# Fitting an antibody to the helical surface of PF0239

A glutamate sits on a helix of PF0239, a UPF0147 protein from Pyrococcus furiosus, its negative charge flanked by tryptophan and valine. An antibody Fv approaching this site has to accommodate both a polar group and its oily neighbours.

Target sequence: MIVEVVVMTNIEERINQIIQVLREQVVQDTAVPRNIRRAAEQAIEALQNKEKEPAVRAADAIAILEEISEDPNMPLHTRTIIWEVLGALEQIK

Starting Fv: VH: QVQLVQSGAEVKKPGASVKVSCKAFGYTITSHYMHWVRQAPGQGLEWVGWIGSFFGFTNYAQKFQGRVTMTRDTSISTAYMELSRLRSDDTAVYYCARTHGSGFYIDIWGQGTMVTVSS VL: DIQMTQSPSSVSASVGDRVTIACRASESIDKYLNWYQQRPGKAPQLLIYAADNLESGVPSRFSGSGSGTDFTLTINSLQPEDFATYYCQQSHDDPLTFGGGTKLEIK

Backbone model:
């Protein structure tokens, strides 16, 4: 029981880190194209859906972000952030 | 006063490994990407790879894949590059280098670490 | 990988001269081109980012221009401290790649 609570707390902290990165580095950066900022907002909404298990939330966010991951209008810096976020989401099981 | 200070020169034999350290001063190491770039004597600059700022993922140039490991210890503000199975053409100065926060250009370089591989 | 070609590989010039160094990318890199100066025995230092933006503290005699595939670095009134090797570097795509360098020697 205690181990399960600690594991779930660490997973939620990881999800909150990912949400914060998406918000600060993508959503709030007005130099990022609108469609990419909107995808980041949708990924955040998926990650915040506490009615689903963390792995399901992560999978939903991955699907959203993969759709825009090859957009040629995405700056290299933003593309690299999205790539790291995808990697972090893939670790949530 | 942002600064990157690297570990001292190393002399190694072929087949050995080397681990170069890079201590950051004046900023939070997790706020910027860290690159490693090397320069063989009398030669140009060659990108080795980067370690990511937010989650610590790594991306290595293909020629180093399988031989290089980039890590960091955020508690002591230090990044590391370890290169294994050394050979004579790995002789170079190795630089750590910080990416500017809003772009992928390098604004701060360490002083360099000479690694000499000789039999 | 995007290949960066610099020319000339070396140049000799006198104090006060105007020197131009060229950098060509193997495909369009928009304006994602950076210039570094490396003095003998020292680490490189950023001069210009995004083709034409002067880094803070860099003398105004340095300028950059270009977009797409063709870029130049110009030093308008060469000073003794400009003796160095100059590198271009693209930041458009991974892997990041550097030009071969241009060694500037003072006559």
């Amino acid at each position: 029981m205690i181990v399960e609570v600690v594991v779930m707390t660490n997973i939620e902290e990881r999800i909150n880190q990912i949400i914060q990165v998406l918000r600060e580095q993508v959503v709030q950066d007005t130099a990022v194209p609108r469609n990419i900022r909107r995808a980041a907002e949708q990924a955040i909404e998926a990650l915040q859906n506490k009615e689903k298990e963390p792995a399901v939330r992560a999978a939903d966010a991955i699907a959203i972000l993969e759709e825009i991951s090859e957009d040629p209008n995405m700056p290299l810096h933003t593309r690299t952030i999205i790539w790291e976020v995808l990697g972090a989401l893939e670790q949530i099981k | 006063q942002v600064q990157l200070v690297q570990s001292g020169a190393e002399v190694k034999k072929p087949g050995a490994s080397v681990k170069v350290s890079c201590k950051a001063f004046g900023y939070t190491i997790t706020s910027h990407y860290m690159h490693w770039v090397r320069q063989a004597p009398g030669q140009g600059l060659e990108w080795v790879g980067w370690i990511g700022s937010f989650f610590g993922f790594t991306n290595y140039a293909q020629k180093f894949q399988g031989r290089v490991t980039m890590t960091r210890d955020t508690s002591i503000s230090t990044a590391y590059m370890e290169l294994s199975r050394l050979r004579s053409d790995d002789t170079a100065v190795y630089y750590c280098a910080r990416t500017h926060g809003s772009g992928f250009y390098i604004d701060i370089w360490g002083q360099g670490t000479m690694v000499t591989v000789s039999s | 990988d995007i290949q960066m070609t610099q020319s000339p590989s070396s140049v000799s010039a006198s104090v006060g001269d105007r020197v131009t160094i060229a950098c060509r990318a193997s495909e369009s890199i928009d304006k994602y081109l950076n210039w570094y100066q490396q003095r003998p025995g020292k680490a490189p230092q950023l001069l210009i980012y995004a083709a034409d933006n002067l880094e803070s503290g860099v003398p105004s005699r340095f300028s950059g221009s270009g977009s797409g595939t063709d870029f130049t670095l110009t030093i308008n009134s060469l000073q003794p401290e400009d003796f160095a090797t100059y590198y271009c570097q693209q930041s458009h795509d991974d892997p990041l790649t550097f030009g071969g360098g241009t060694k500037l020697e003072i006559k």

Antibody residues are marked HC (heavy chain) or LC (light chain), and unmarked residues belong to the target. Numbering runs sequentially along each chain. All structures and outcomes here are computed, and none has been confirmed by experiment.

In the starting model, that glutamate, E84, takes hydrogen bonds from HC Y33 and the backbone of HC F57. HC F54 lies against V21 and Q25, while HC F55 spans Q17, I18, V21, E84, V85 and A88. HC F104 covers L76, H77 and T80, and LC D93 forms a salt bridge with R79. Each variant is built from and compared with the reference, the best design so far.

## 1. What does HC F57→I / HC F104→Y / LC H92→N do?

Prediction: The variant is tolerated, with no clear change, so the start remains the reference. HC I57 keeps the packing on E84, G87 and A88 but loses its backbone hydrogen bond, and HC Y104 lets go of H77. LC N92 gains a backbone bond to R79 as LC D93 loses its salt bridge there. Gains and losses appear to cancel.

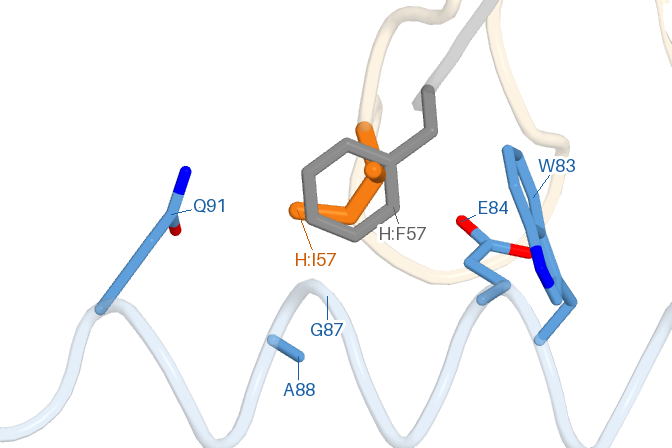
HC F57→I beside target W83, E84, G87 and A88, with the old side chain gray, the new one orange and target residues blue. The close-ups each come from a single predicted structure, whose polar contacts are dashed; a bond that most other predictions lack is treated as absent in the text.

## 2. How does HC S53→K / HC F54→S / HC F57→S fare?

Prediction: This set is severely damaging and is dropped. In the reference, the two rings cover V21, Q25, E84, G87 and A88, while HC S53 only grazes E84. The variant cannot be placed reliably, plausibly because small, polar serines cannot replace that nonpolar surface.

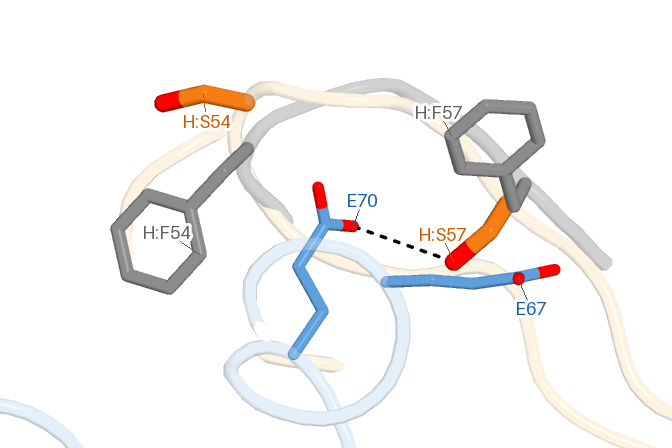
HC F57→S / HC F54→S with target E67 and E70, the old binder overlaid on the new pose.

## 3. What about HC F55→N / HC F57→K / LC D94→M?

Prediction: The mutations are strongly damaging, leaving no dependable binding mode. HC F55 normally bridges two target helices, and asparagine is a poor match for I18, V21 and V85. That is a likely cause, though HC F57 also loses its ring and LC D94, at the edge of L76, changes too.

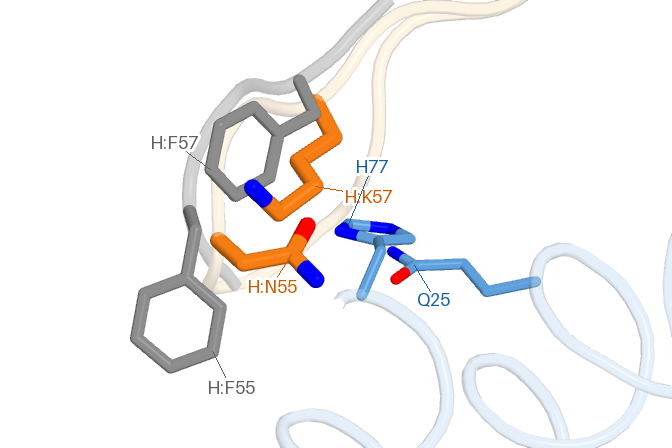
HC F55→N / HC F57→K with target Q25 and H77, the old binder overlaid on the new pose.

## 4. What comes of HC S102→R / LC D94→E?

Prediction: The pair is advantageous and becomes the reference. HC S102 makes no lasting contact, whereas arginine reaches D29 for a salt bridge and hydrogen-bonds to the backbone of E24. LC E94, one carbon longer than aspartate, now rests against L76. Extra reach seems useful, although either mutation could supply the benefit.

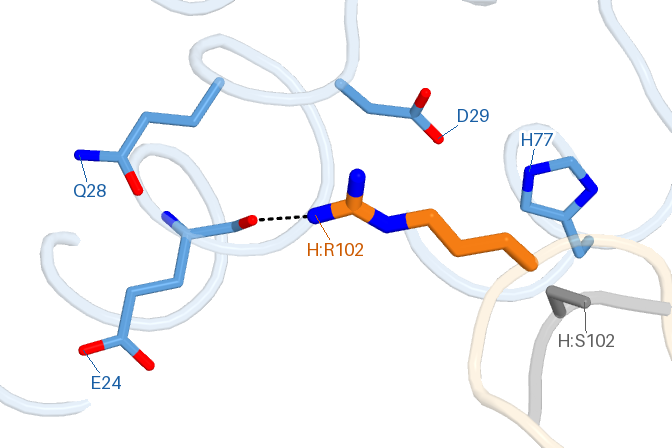
HC S102→R with target E24, Q28, D29 and H77.

## 5. How does HC F57→I / HC F104→Y / LC H92→N fare on this reference?

Prediction: Here the trio is severely damaging and is not kept. It alters HC F57's packing on W83, E84 and G87, the ring of HC F104, and LC H92, whose backbone now bonds to R79. No trustworthy complex emerges. The contacts do not explain why the same mutations are tolerated in the starting design.

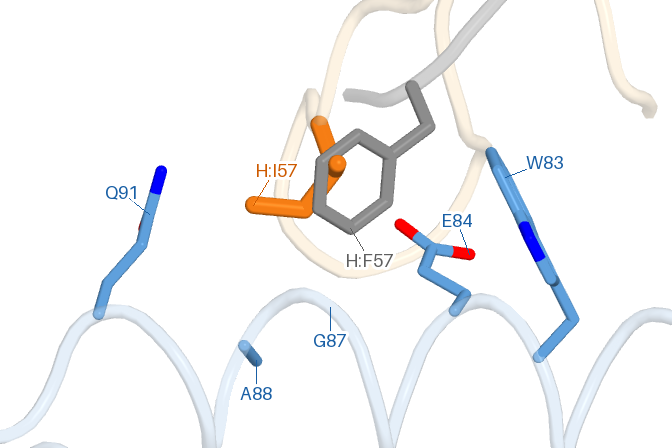
HC F57→I with target W83, E84, G87, A88 and Q91.

## 6. What does HC F104→Y / LC S91→A do?

Prediction: Together they are highly damaging, and the antibody's placement becomes uncertain. One adds a hydroxyl to the ring covering L76, H77 and T80, and the other removes a hydroxyl at the fringe of L76. Those contacts offer no clear reason for so large an effect.

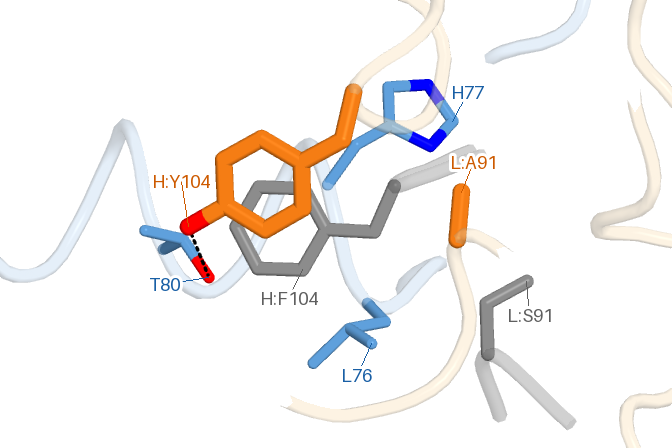
HC F104→Y / LC S91→A with target L76, H77 and T80.

## 7. What happens with HC F57→I / HC H100→V?

Prediction: The effect is strongly damaging, with no reliable complex. Isoleucine offers W83, E84 and G87 less surface than phenylalanine does. HC H100 has no regular target contact, so any contribution from replacing it may come through loop shape.

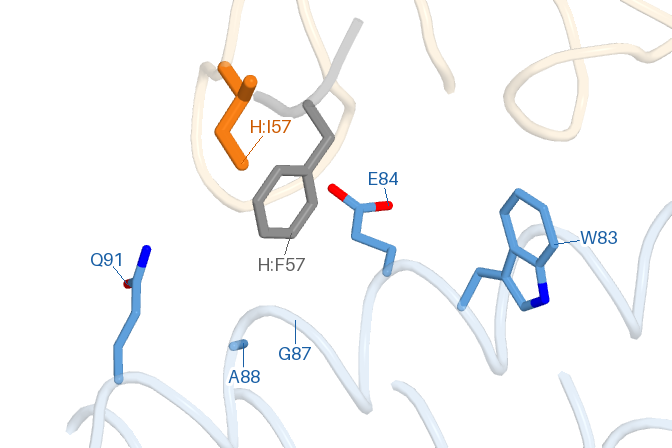
HC F57→I near target W83, E84 and G87.

## 8. What about HC Y33→S / HC R102→T / HC G103→N?

Prediction: This combination is severely damaging, and its position on the target is unresolved. Serine is probably too short to reproduce HC Y33's hydrogen bond to E84, and threonine cannot form HC R102's salt bridge with D29. Replacing HC G103, which skims H77, may also restrict the loop.

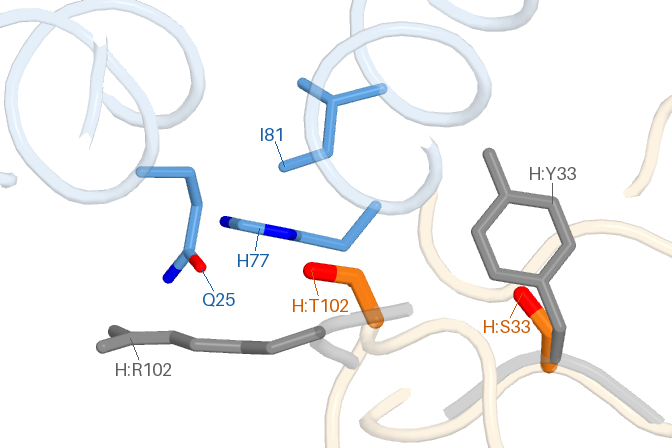
HC R102→T / HC Y33→S with target Q25, H77 and I81, the old binder overlaid on the new pose.

## 9. How does HC G101→N / HC F104→Y / LC S91→F turn out?

Prediction: It is highly damaging, so variant 4 remains the reference. All three original residues lie by L76 or H77, and all three replacements are larger. Crowding is a reasonable guess, but there is no dependable structure to check it against.

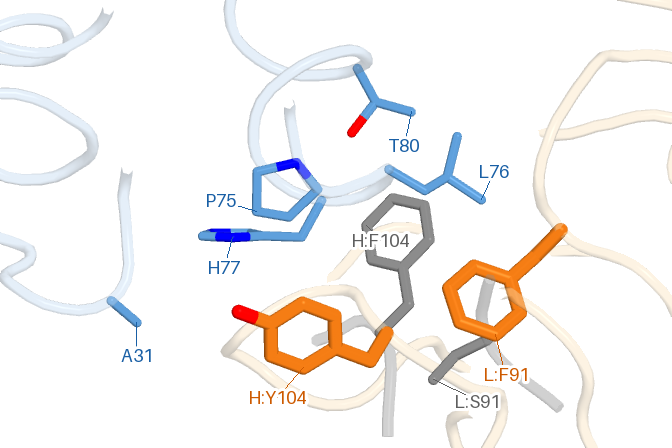
HC F104→Y / LC S91→F with target P75, L76, H77 and T80.

## 10. What comes of HC F57→I / HC F104→Y / HC I106→F?

Prediction: The variant is strongly advantageous and takes over as the reference. HC Y104 keeps the ring's contacts with L76, H77 and T80 and adds a hydrogen bond to T80. HC I57 gives up W83, but its backbone and that of HC F54 now bond to E84, and HC F55 reaches R14.

HC 106 has no stable target contact before or after. Because the other two mutations also appear in damaging variant 5, HC F106 may support the loop from within. That variant also carries LC H92→N, however, so the comparison isolates no single cause.

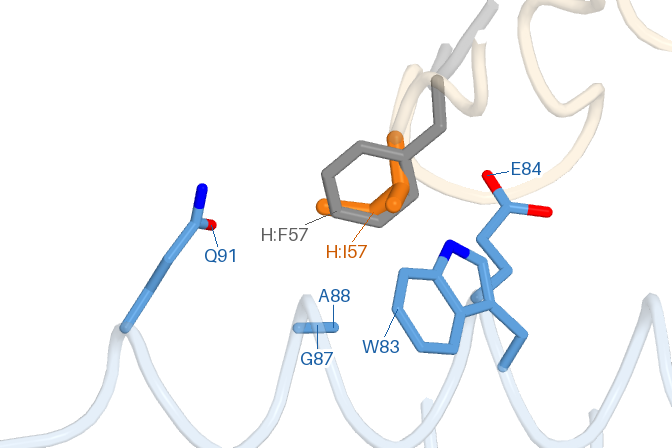
HC F57→I alongside target W83, E84, G87 and A88.

## 11. What does HC T28→I / HC S53→K / HC G101→L do?

Prediction: The set is slightly damaging and is left behind. HC K53 turns a glancing contact with E84 into a backbone hydrogen bond, but HC G56 loses its own, and HC W50 shifts from T80 and W83 to E84. HC I28 stays off the target and HC L101 still only brushes H77, so the added bulk seems to buy little.

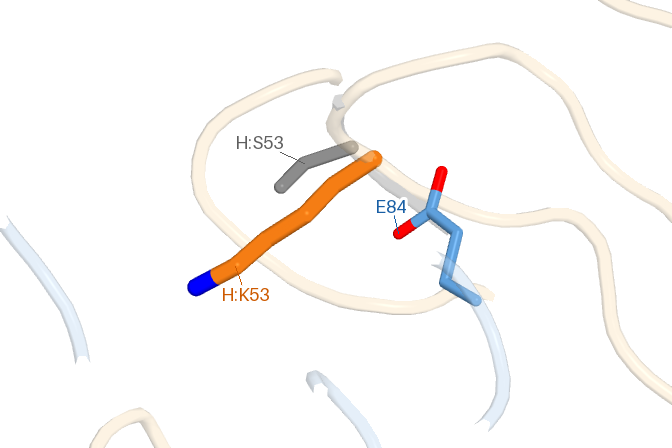
HC S53→K with target E84.

## 12. What happens with HC G52→K / HC I57→Y / HC R102→Y?

Prediction: These mutations are severely damaging, yielding no credible placement. HC G52 and HC I57 both adjoin E84, where larger side chains may distort the loop. Tyrosine at HC 102 also removes the positive charge that pairs with D29.

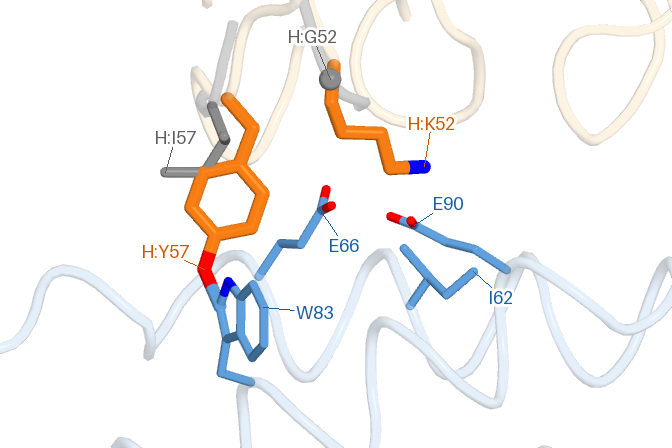
HC I57→Y / HC G52→K with target I62, E66, W83 and E90, the old binder overlaid on the new pose.

## 13. How does HC S53→K / HC R102→K / LC H92→N fare?

Prediction: The result is advantageous, and all three mutations enter the reference. HC K53 gains a backbone bond to E84 and HC Y33 regains its packing there, although HC I57 loses its backbone bond. HC K102 keeps the D29 salt bridge while releasing H77, and LC N92, like the histidine, only skims L76. A closer fit around E84 may contribute, but HC S53→K also occurs in damaging variants and cannot take the credit alone.

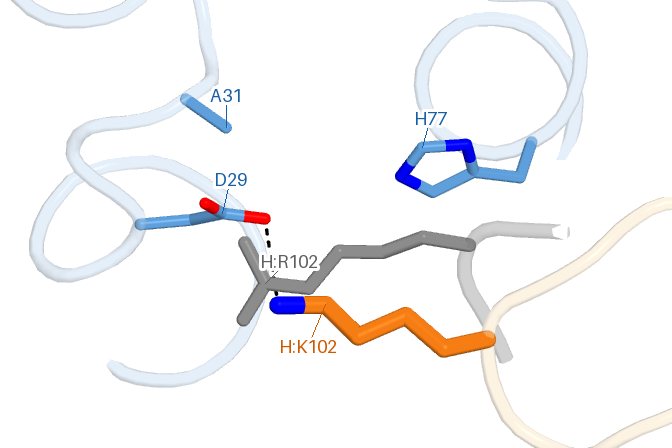
HC R102→K with target D29, A31 and H77.

## 14. What about HC T28→I / HC G101→L / HC K102→R?

Prediction: This variant is damaging and is set aside. HC 102 trades its D29 salt bridge for a backbone bond to H77, LC E94 leaves L76, and LC D93 comes near the like-charged E70. HC I28 makes no steady contact and HC L101 hardly meets H77. Arginine pairs with D29 in other variants, so the neighbouring leucine may be redirecting the loop.

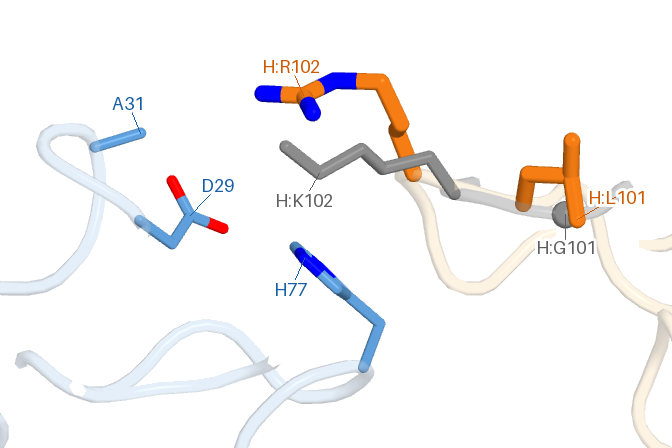
HC K102→R / HC G101→L with target D29, A31 and H77.

## 15. What does HC I29→L / HC K102→R / LC S91→A do?

Prediction: The mutations are tolerated, a neutral result that leaves the reference in place. With HC G101 intact, arginine holds the salt bridge to target D29, suggesting that either positive side chain can serve. HC L29 stays off the target and LC A91 remains marginal to L76, while LC E94 loses its packing there.

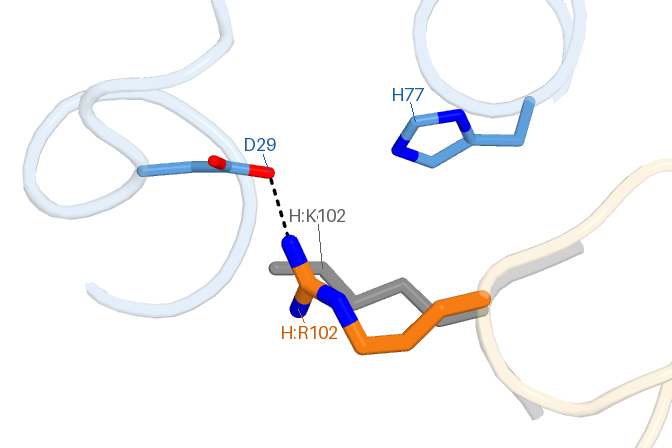
HC K102→R with target D29 and H77.

## 16. How does HC G52→K / HC F54→W / HC I57→M turn out?

Prediction: It is strongly damaging, with no reliable binding mode. In the reference, HC F54 fits against V21, Q25 and E84, and HC I57 against E84, G87 and A88. Added bulk may overfill this region. Both variants containing HC G52→K fare badly, though neither tests it alone.

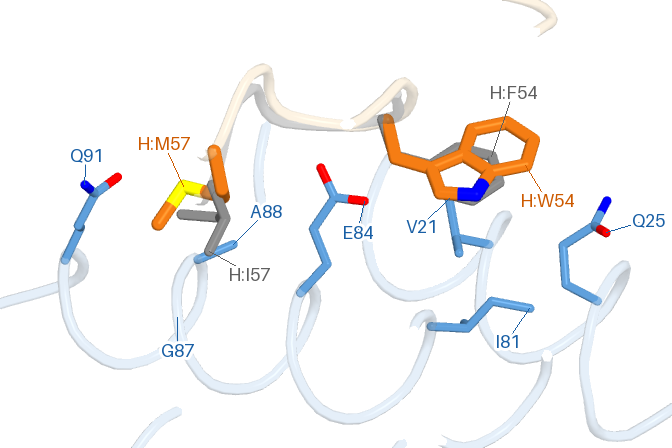
HC F54→W / HC I57→M with target V21, Q25, E84, G87 and A88.

## 17. What happens with HC F54→P / HC Y104→F?

Prediction: The pair is severely damaging and is discarded. Proline only grazes Q17 and V21, and it has no backbone NH to offer E84. HC F55 and HC G56 lose their bonds to E84 too, suggesting a wider disturbance of the loop. HC F104 keeps its packing but lacks the hydrogen bond to T80. New bonds to Q25, H77 and R79 evidently do not compensate.

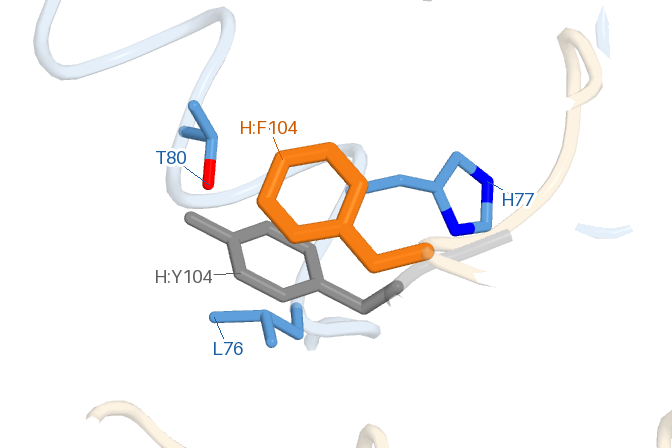
HC Y104→F with target L76, H77 and T80.

## The resulting design

Variant 13 is the best overall, with a confidently modelled interface and a large predicted advantage over the start. It carries HC S53→K / HC F57→I / HC S102→K / HC F104→Y / HC I106→F / LC H92→N / LC D94→E.

Final Fv: VH: QVQLVQSGAEVKKPGASVKVSCKAFGYTITSHYMHWVRQAPGQGLEWVGWIGKFFGITNYAQKFQGRVTMTRDTSISTAYMELSRLRSDDTAVYYCARTHGKGYYFDIWGQGTMVTVSS VL: DIQMTQSPSSVSASVGDRVTIACRASESIDKYLNWYQQRPGKAPQLLIYAADNLESGVPSRFSGSGSGTDFTLTINSLQPEDFATYYCQQSNDEPLTFGGGTKLEIK

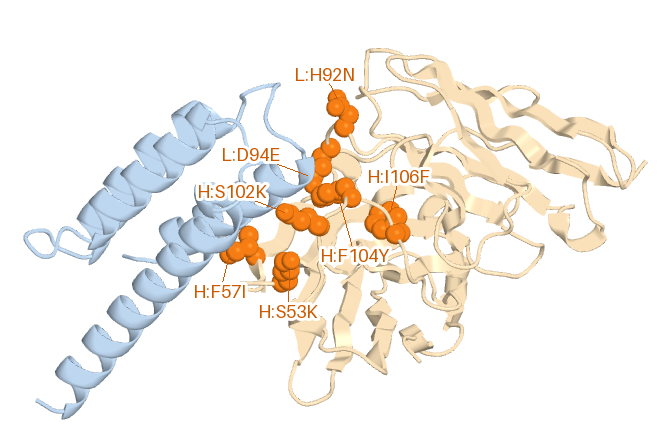
The final complex, with the target pale blue, the binder pale orange and side chains that differ from the start as orange spheres.

## What this target wants from a binder

The predictions favor surrounding E84 with hydrogen bonds, supplied by HC Y33 and the backbone of HC 53 through 56. Around these they favor nonpolar packing: phenylalanines at HC 54 and 55 against the helix bearing V21, isoleucine at HC 57 over G87 and A88, and HC W50 against T80.

Beyond that core, the preferred designs place lysine or arginine at HC 102 to pair with D29. They cover L76, H77 and T80 with an aromatic ring at HC 104, and LC E94 reaches L76 and W83 in the final model. HC Y104 and HC I57 are part of a gain only when HC F106 accompanies them, so the three are best treated as a set.

The predictions disfavor variants that swap the interface rings for small polar residues, put proline at HC 54, remove the positive charge at HC 102, or replace the glycines at HC 52, 101 and 103. Each of these lessons comes from combined mutations, so any single change needs checking in the design that will carry it.